Client: The target is glutaredoxin from Bacillaceae.

Target sequence: MRNVILYTKNPCSLCDEAKMMLELLQKDYSFNLIERDIETNDEWMERYHLLIPCVIIGEESFDGSQIDWDTLVRALQNGE

Starting minibinder sequence: PPGELAEAQREAKEAEARFGRMLPDSFQRIRDADARGELTPAQVAYYRNRLAESREYVQRSLAEQRAEIRRLEAAQ

Predicted structure:
């Protein structure tokens, strides 16, 4: 079962929305959702602070300016 | 304990160096991508807001580290 990684912080309403979309997609696609809070790790903060919510599916990465339902569906279909 | 103080000082120095690179590098990446025509106005606003929030986080994080160092110094 593949891992989908979601980089977030709290509070962050866009992060909550991205998580909700991924949880709904888990009904149709098989993956583990791994959530990472960038405020708990300085290396994650350095790398992802402009990008949250950031979703990594396979070799693809999508940031908060790019994430919508169709983008995530396409990425999950490609990684099947 | 002196081991705790030395560790806190090392962590603060590493964080200051890391964040001191992160914020200017991030500003420059936004500016360069915009100059290359790679960003819509909505994306520029998105990334600039993210940068502003990151500056506030860095300020808070470094202040907390300095306060911890002061507490450990007082305990010697």
């Amino acid at each position: 079962m593949r891992n989908v990684i979601l980089y977030t912080k709290n509070p962050c309403s866009l992060c909550d929305e991205a998580k909700m979309m991924l949880e709904l997609l888990q009904k149709d696609y098989s993956f583990n959702l791994i959530e990472r809070d960038i405020e708990t790790n300085d290396e994650w903060m350095e790398r992802y602070h402009l990008l949250i919510p950031c979703v990594i599916i396979g070799e693809e990465s999508f940031d908060g300016s790019q994430i919508d339902w169709d983008t995530l569906v396409r990425a999950l279909q490609n990684g099947e | 304990p002196p081991g705790e103080l030395a560790e806190a000082q090392r962590e603060a120095k590493e964080a200051e160096a890391r964040f001191g690179r992160m914020l200017p590098d991030s500003f420059q990446r936004i500016r360069d991508a915009d100059a290359r025509g790679e960003l819509t106005p909505a994306q520029v606003a998105y990334y600039r807001n993210r940068l502003a929030e990151s500056r506030e986080y860095v300020q808070r994080s470094l202040a907390e580290q300095r306060a911890e160092i002061r507490r450990l110094e007082a305990a010697q």

Consultant: Every structure and binding effect here is computed, not measured.

Client: Compared with the starting binder, does the R50N mutant have improved binding to the target?

Consultant: Yes, predicted binding improves. In the binder's second helix, R50 hydrogen-bonds to the backbone of target H49 and rests against target L50 and I52. N50 still touches L50 but bonds to the backbone of L50 and I52 instead, so a short, neutral amide seems to suit this stretch of main chain. Nearby, binder Y46 gains a hydrogen bond to the backbone of target L51, while binder Y47 loses one to target S65. This mutant becomes the reference, the design that further mutations are made on and compared with.

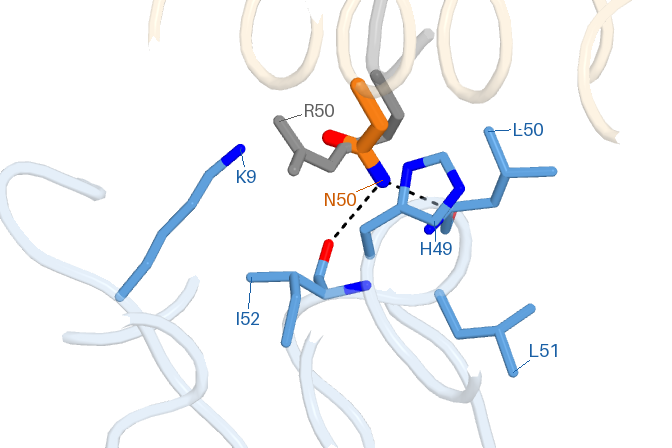
R50N beside target K9, H49, L50, L51 and I52, with the old side chain gray, the new one orange and target residues blue. These views use one predicted model apiece and draw its polar contacts as dashes; the description keeps to bonds found in a majority of the models.

Client: Is Y57N likely to be harmful to binding?

Consultant: Yes, likely very harmful. Y57, further along the second helix, lies against target E39 and M45. With asparagine there, the binder cannot be placed reliably on the target. Presumably the small amide cannot cover the surface that the ring does.

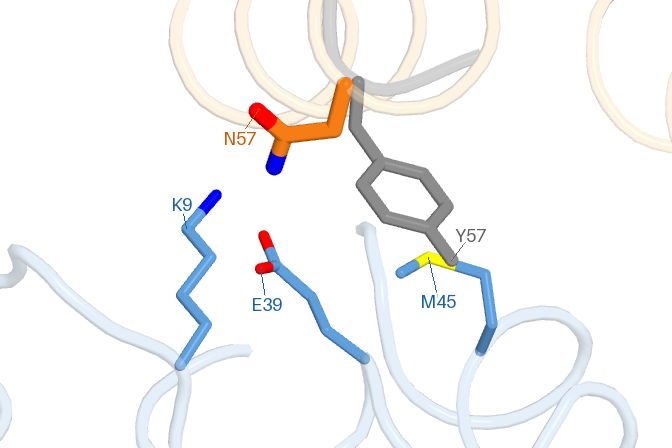
Y57N laid onto the reference pose, near target K9, E39 and M45.

Client: Is R29L/Y46F harmful or helpful?

Consultant: Helpful, the predictions suggest. R29, in the first helix, only grazes target L50, and L29 makes no lasting contact. In the second helix, Y46 hydrogen-bonds to the target backbone at L51, I52 and G64. F46 gives up those bonds and a contact with target D63, stays against G64 and S65, and settles against target L14 and I52. A nonpolar ring may suit those hydrophobic side chains, though neither mutation can be credited separately. Both join the reference.

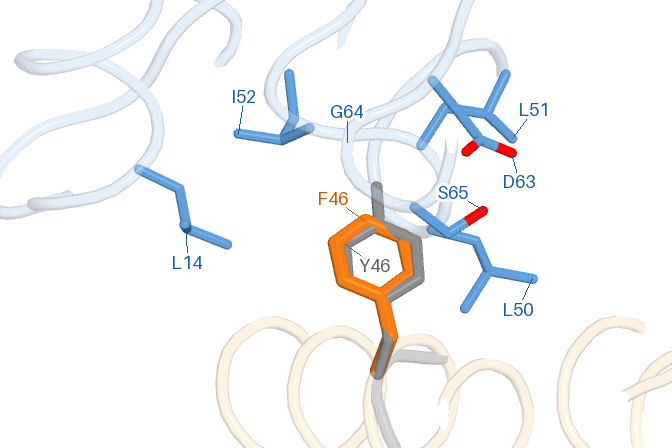
Y46F among target L14, I52, D63, G64 and S65.

Client: What does F27Q do to complex formation?

Consultant: It is predicted to leave complex formation about the same. Neither phenylalanine nor glutamine at this first-helix position keeps in contact with the target, which probably explains the tolerance. The reference retains F27.

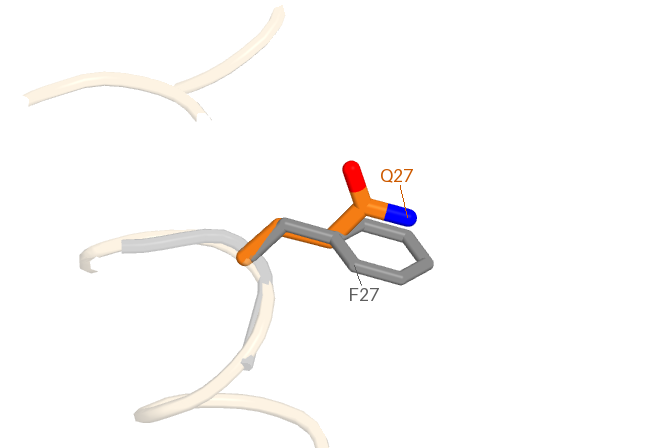
F27Q, with no target residue close enough to be drawn.

Client: Does M22R reduce binding to the target?

Consultant: Yes, it sharply reduces predicted binding. M22, in the first helix, nestles among target M45, E46 and H49, whereas the arginine mutant has no dependable bound arrangement. The site appears to want a nonpolar chain, even with acidic E46 close by.

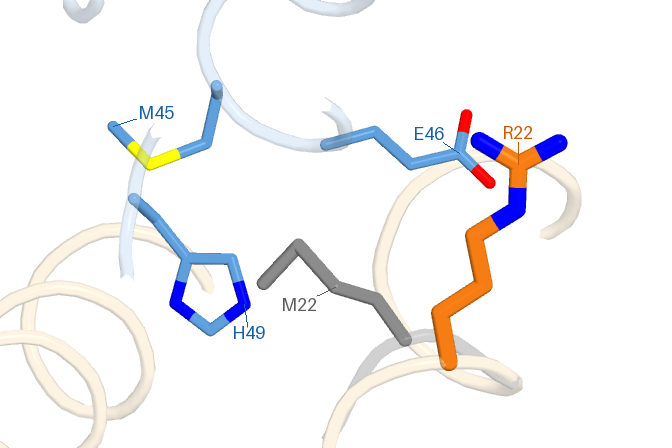
M22R laid onto the reference pose, with target M45, E46 and H49.

Client: Is binding lower or higher after N50Y?

Consultant: Much lower, by prediction. The mutant has no convincing fit to the target. A bulky ring probably cannot sit where the asparagine bonds to the backbone of target L50 and I52, so N50 stays.

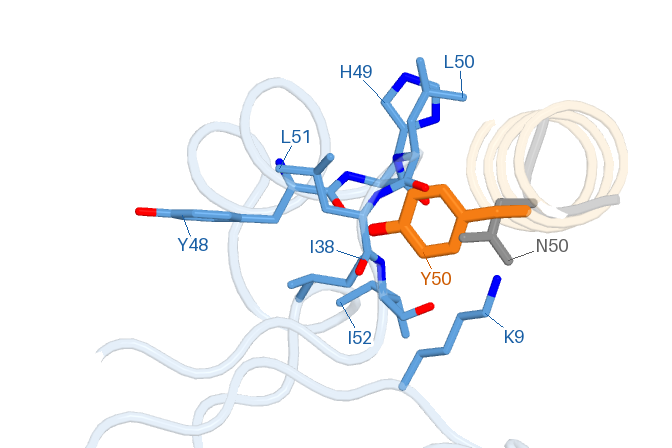
N50Y laid onto the reference pose, near target H49, L50, L51 and I52.

Client: Compared with the reference, does F19L improve binding?

Consultant: No, predicted binding declines steeply. F19, in the first helix, leans on target D42, while L19 has no persistent contact. Binder R18 also stops packing against target D42 and E46. Binder Y57 trades its hydrogen bond to the backbone of target E39 for one to D42, and binder E53 gains packing with target K9. The ring may therefore help position other interface residues as well as making its own contact.

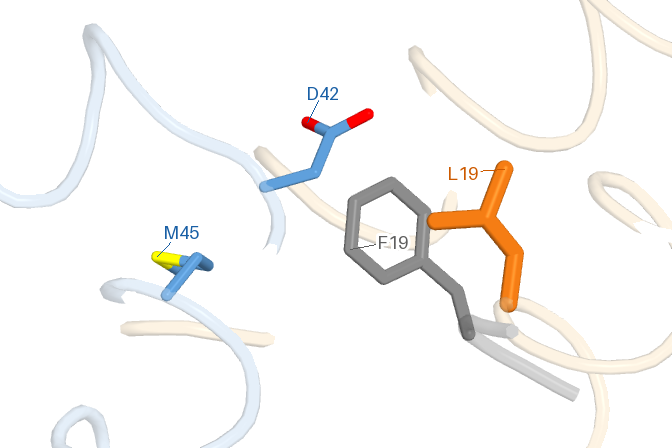
F19L beside target D42 and M45.

Client: Is M22N likely to harm binding?

Consultant: Yes, a large loss is likely. The methionine's contacts with target M45, E46 and H49 give way to an uncertain placement of the whole binder. A short polar residue and a long charged one both fare badly, which suggests that hydrophobic packing matters here.

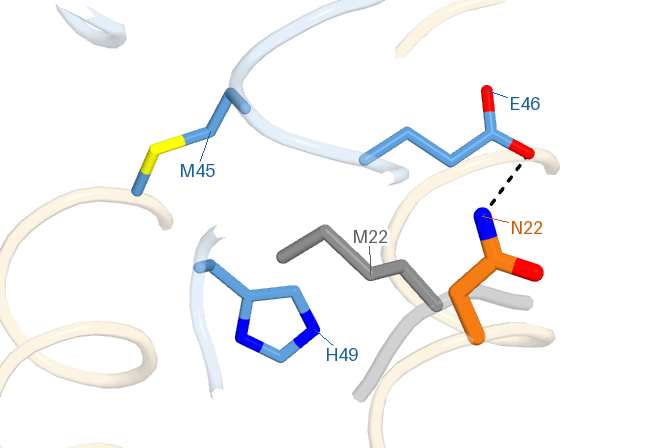
M22N with target M45, E46 and H49.

Client: Is N50D harmful or helpful?

Consultant: Very harmful, according to the predictions, which yield no trustworthy complex. Aspartate is about the size of asparagine, but it is negatively charged and lacks the amide's hydrogen-bond donor. That plausibly makes it a poor partner for backbone carbonyls around target L50 and I52.

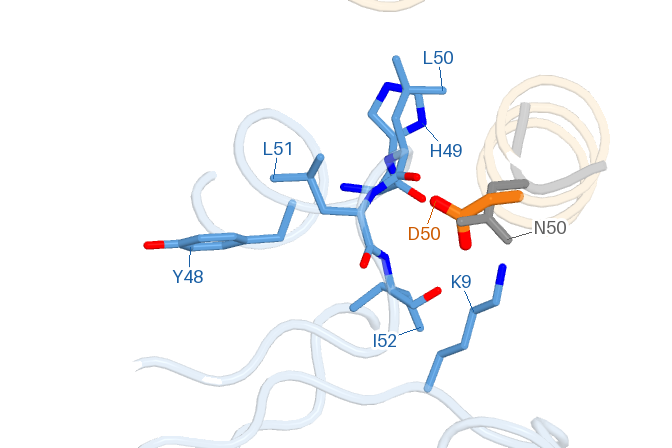
N50D laid onto the reference pose, near target K9, H49, L50 and I52.

Client: What is the outcome of S26L for complex formation?

Consultant: Complex formation is predicted to be strongly disfavored. S26, in the first helix, hydrogen-bonds to target H49 and touches target L50. The leucine mutant finds no well-defined position on the target. Losing the hydroxyl, adding bulk in a close space, or both could be responsible.

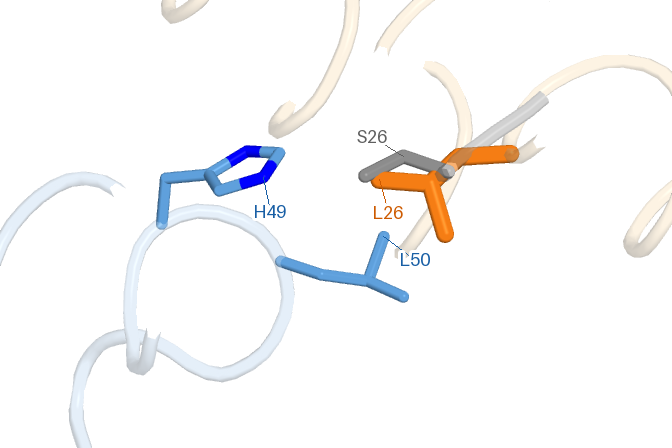
S26L beside target H49 and L50.

Client: Does L51Y/R60H reduce binding?

Consultant: No, predicted binding holds. Both positions are in the binder's second helix. Its L51 sits against target L50, which Y51 only brushes, and the faint contact of R60 with target E39 fades with histidine. These contacts seem to tolerate some loosening, but with no gain, neither mutation is kept.

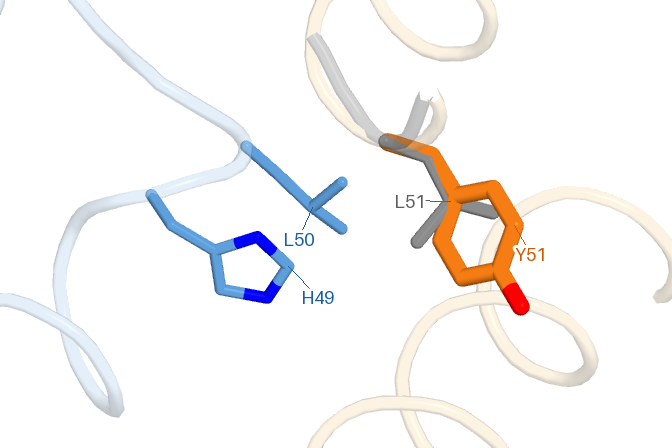
Binder L51Y near target H49 and L50.

Client: Is binding lower or higher after F46H/N50M?

Consultant: It is expected to be far lower, and how the mutant would sit is unclear. Histidine puts a more polar ring where F46 meets target L14 and I52, and methionine cannot reproduce the hydrogen bonds from N50 to the target backbone. Either or both could account for the drop.

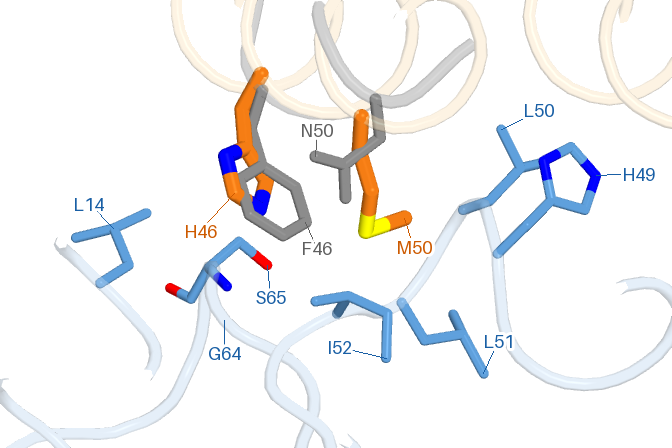
F46H/N50M laid onto the reference pose, with target L14, L50, I52, G64 and S65.

Client: Does the E53D mutant bind better than the reference?

Consultant: No, predicted binding is on a par. E53, in the second helix, forms a salt bridge with target K9. D53 preserves it and also lies against the lysine, while binder N50 gains a hydrogen bond to K9. Either acid seems to serve, and the added contacts bring no clear benefit, so E53 stays.

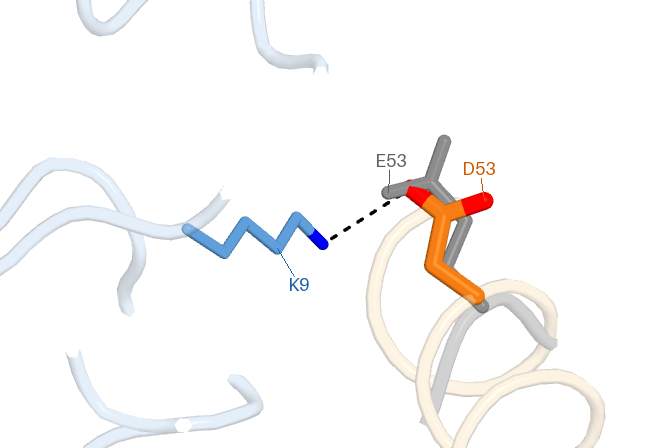
E53D beside target K9.

Client: Is N50S/E53H likely to be harmful?

Consultant: Yes, likely severely so. No reliable binding geometry emerges. Serine may be too short to bridge the backbone of target L50 and I52, and histidine lacks the negative charge that pairs with target K9. Their separate shares of the loss are unknown.

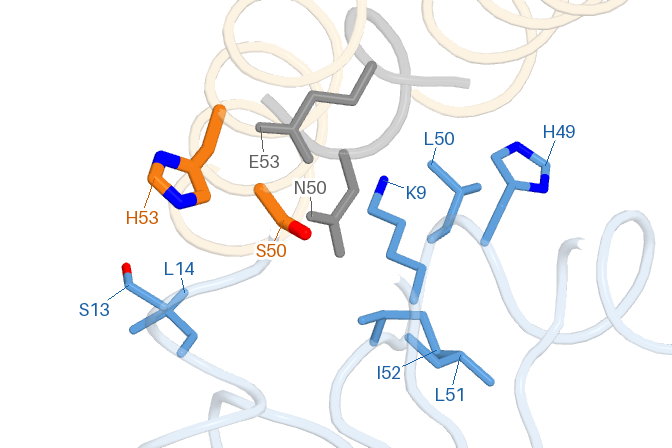
N50S/E53H near target K9, H49, L50 and I52.

Client: Is A15R harmful or helpful?

Consultant: Helpful, going by the predictions. A15, in the first helix, scarcely reaches target D42. R15 lies along it and forms a salt bridge, so the gain probably comes from having both the length and the charge to engage this acid. A15R enters the reference.

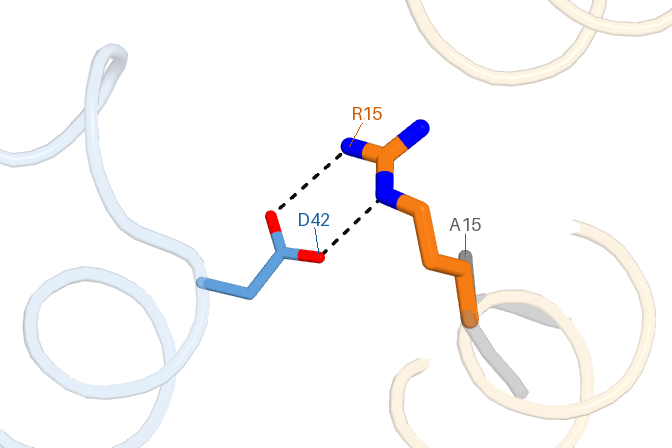
A15R beside target D42.

Client: How does F19Y/S26E affect complex formation?

Consultant: It is predicted to be heavily disfavored. Y19 keeps the ring's contacts with target D42 and M45 and adds a hydrogen bond to D42. E26 still bonds to target H49 and touches L50, and now presses against H49 too. Binder M22, however, loses contact with target M45. The contacts alone do not explain so large a drop, though burying new polar groups may be costly. Neither mutation is kept.

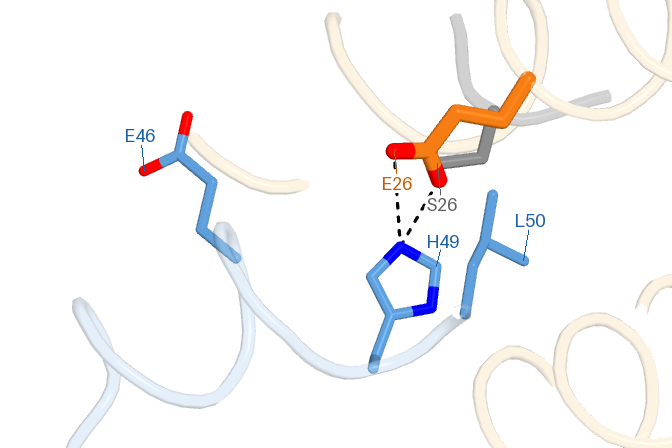
S26E near target E46, H49 and L50.

Client: Which design is best overall?

Consultant: The one carrying A15R/R29L/Y46F/R50N. It is predicted to bind far better than the starting design, and its interface is modelled with confidence.

Its sequence: PPGELAEAQREAKEREARFGRMLPDSFQLIRDADARGELTPAQVAFYRNNLAESREYVQRSLAEQRAEIRRLEAAQ

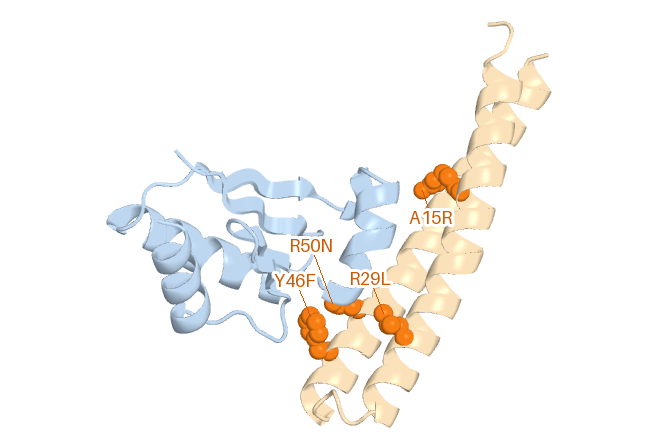
The whole final complex, with the target pale blue, the binder pale orange and side chains that differ from the start as orange spheres.

Client: What does this target want from a binder?

Consultant: On the binder's second helix, the predictions favor a compact, neutral amide, N50, bonding to the backbone of target L50 and I52. Aromatic rings flank it, with F46 against target L14 and I52, and Y57 against target E39 and M45, although the gain with F46 is seen only alongside R29L. Either acid at position 53 can pair with target K9.

On the first helix, they favor a long, positive R15 for target D42, an aromatic F19 against target D42 and M45, a nonpolar M22 among target M45, E46 and H49, and a small S26 bonding to H49. Binder position 27 appears more forgiving, as do 51 and 60 when changed together.

They argue against tyrosine or aspartate at binder position 50, polar or charged replacements for M22, leucine at 26, and removing the ring at 19 or 57. Extra hydrogen bonds alone do not ensure better predicted binding: each side chain's size and polarity also need to suit the patch it meets.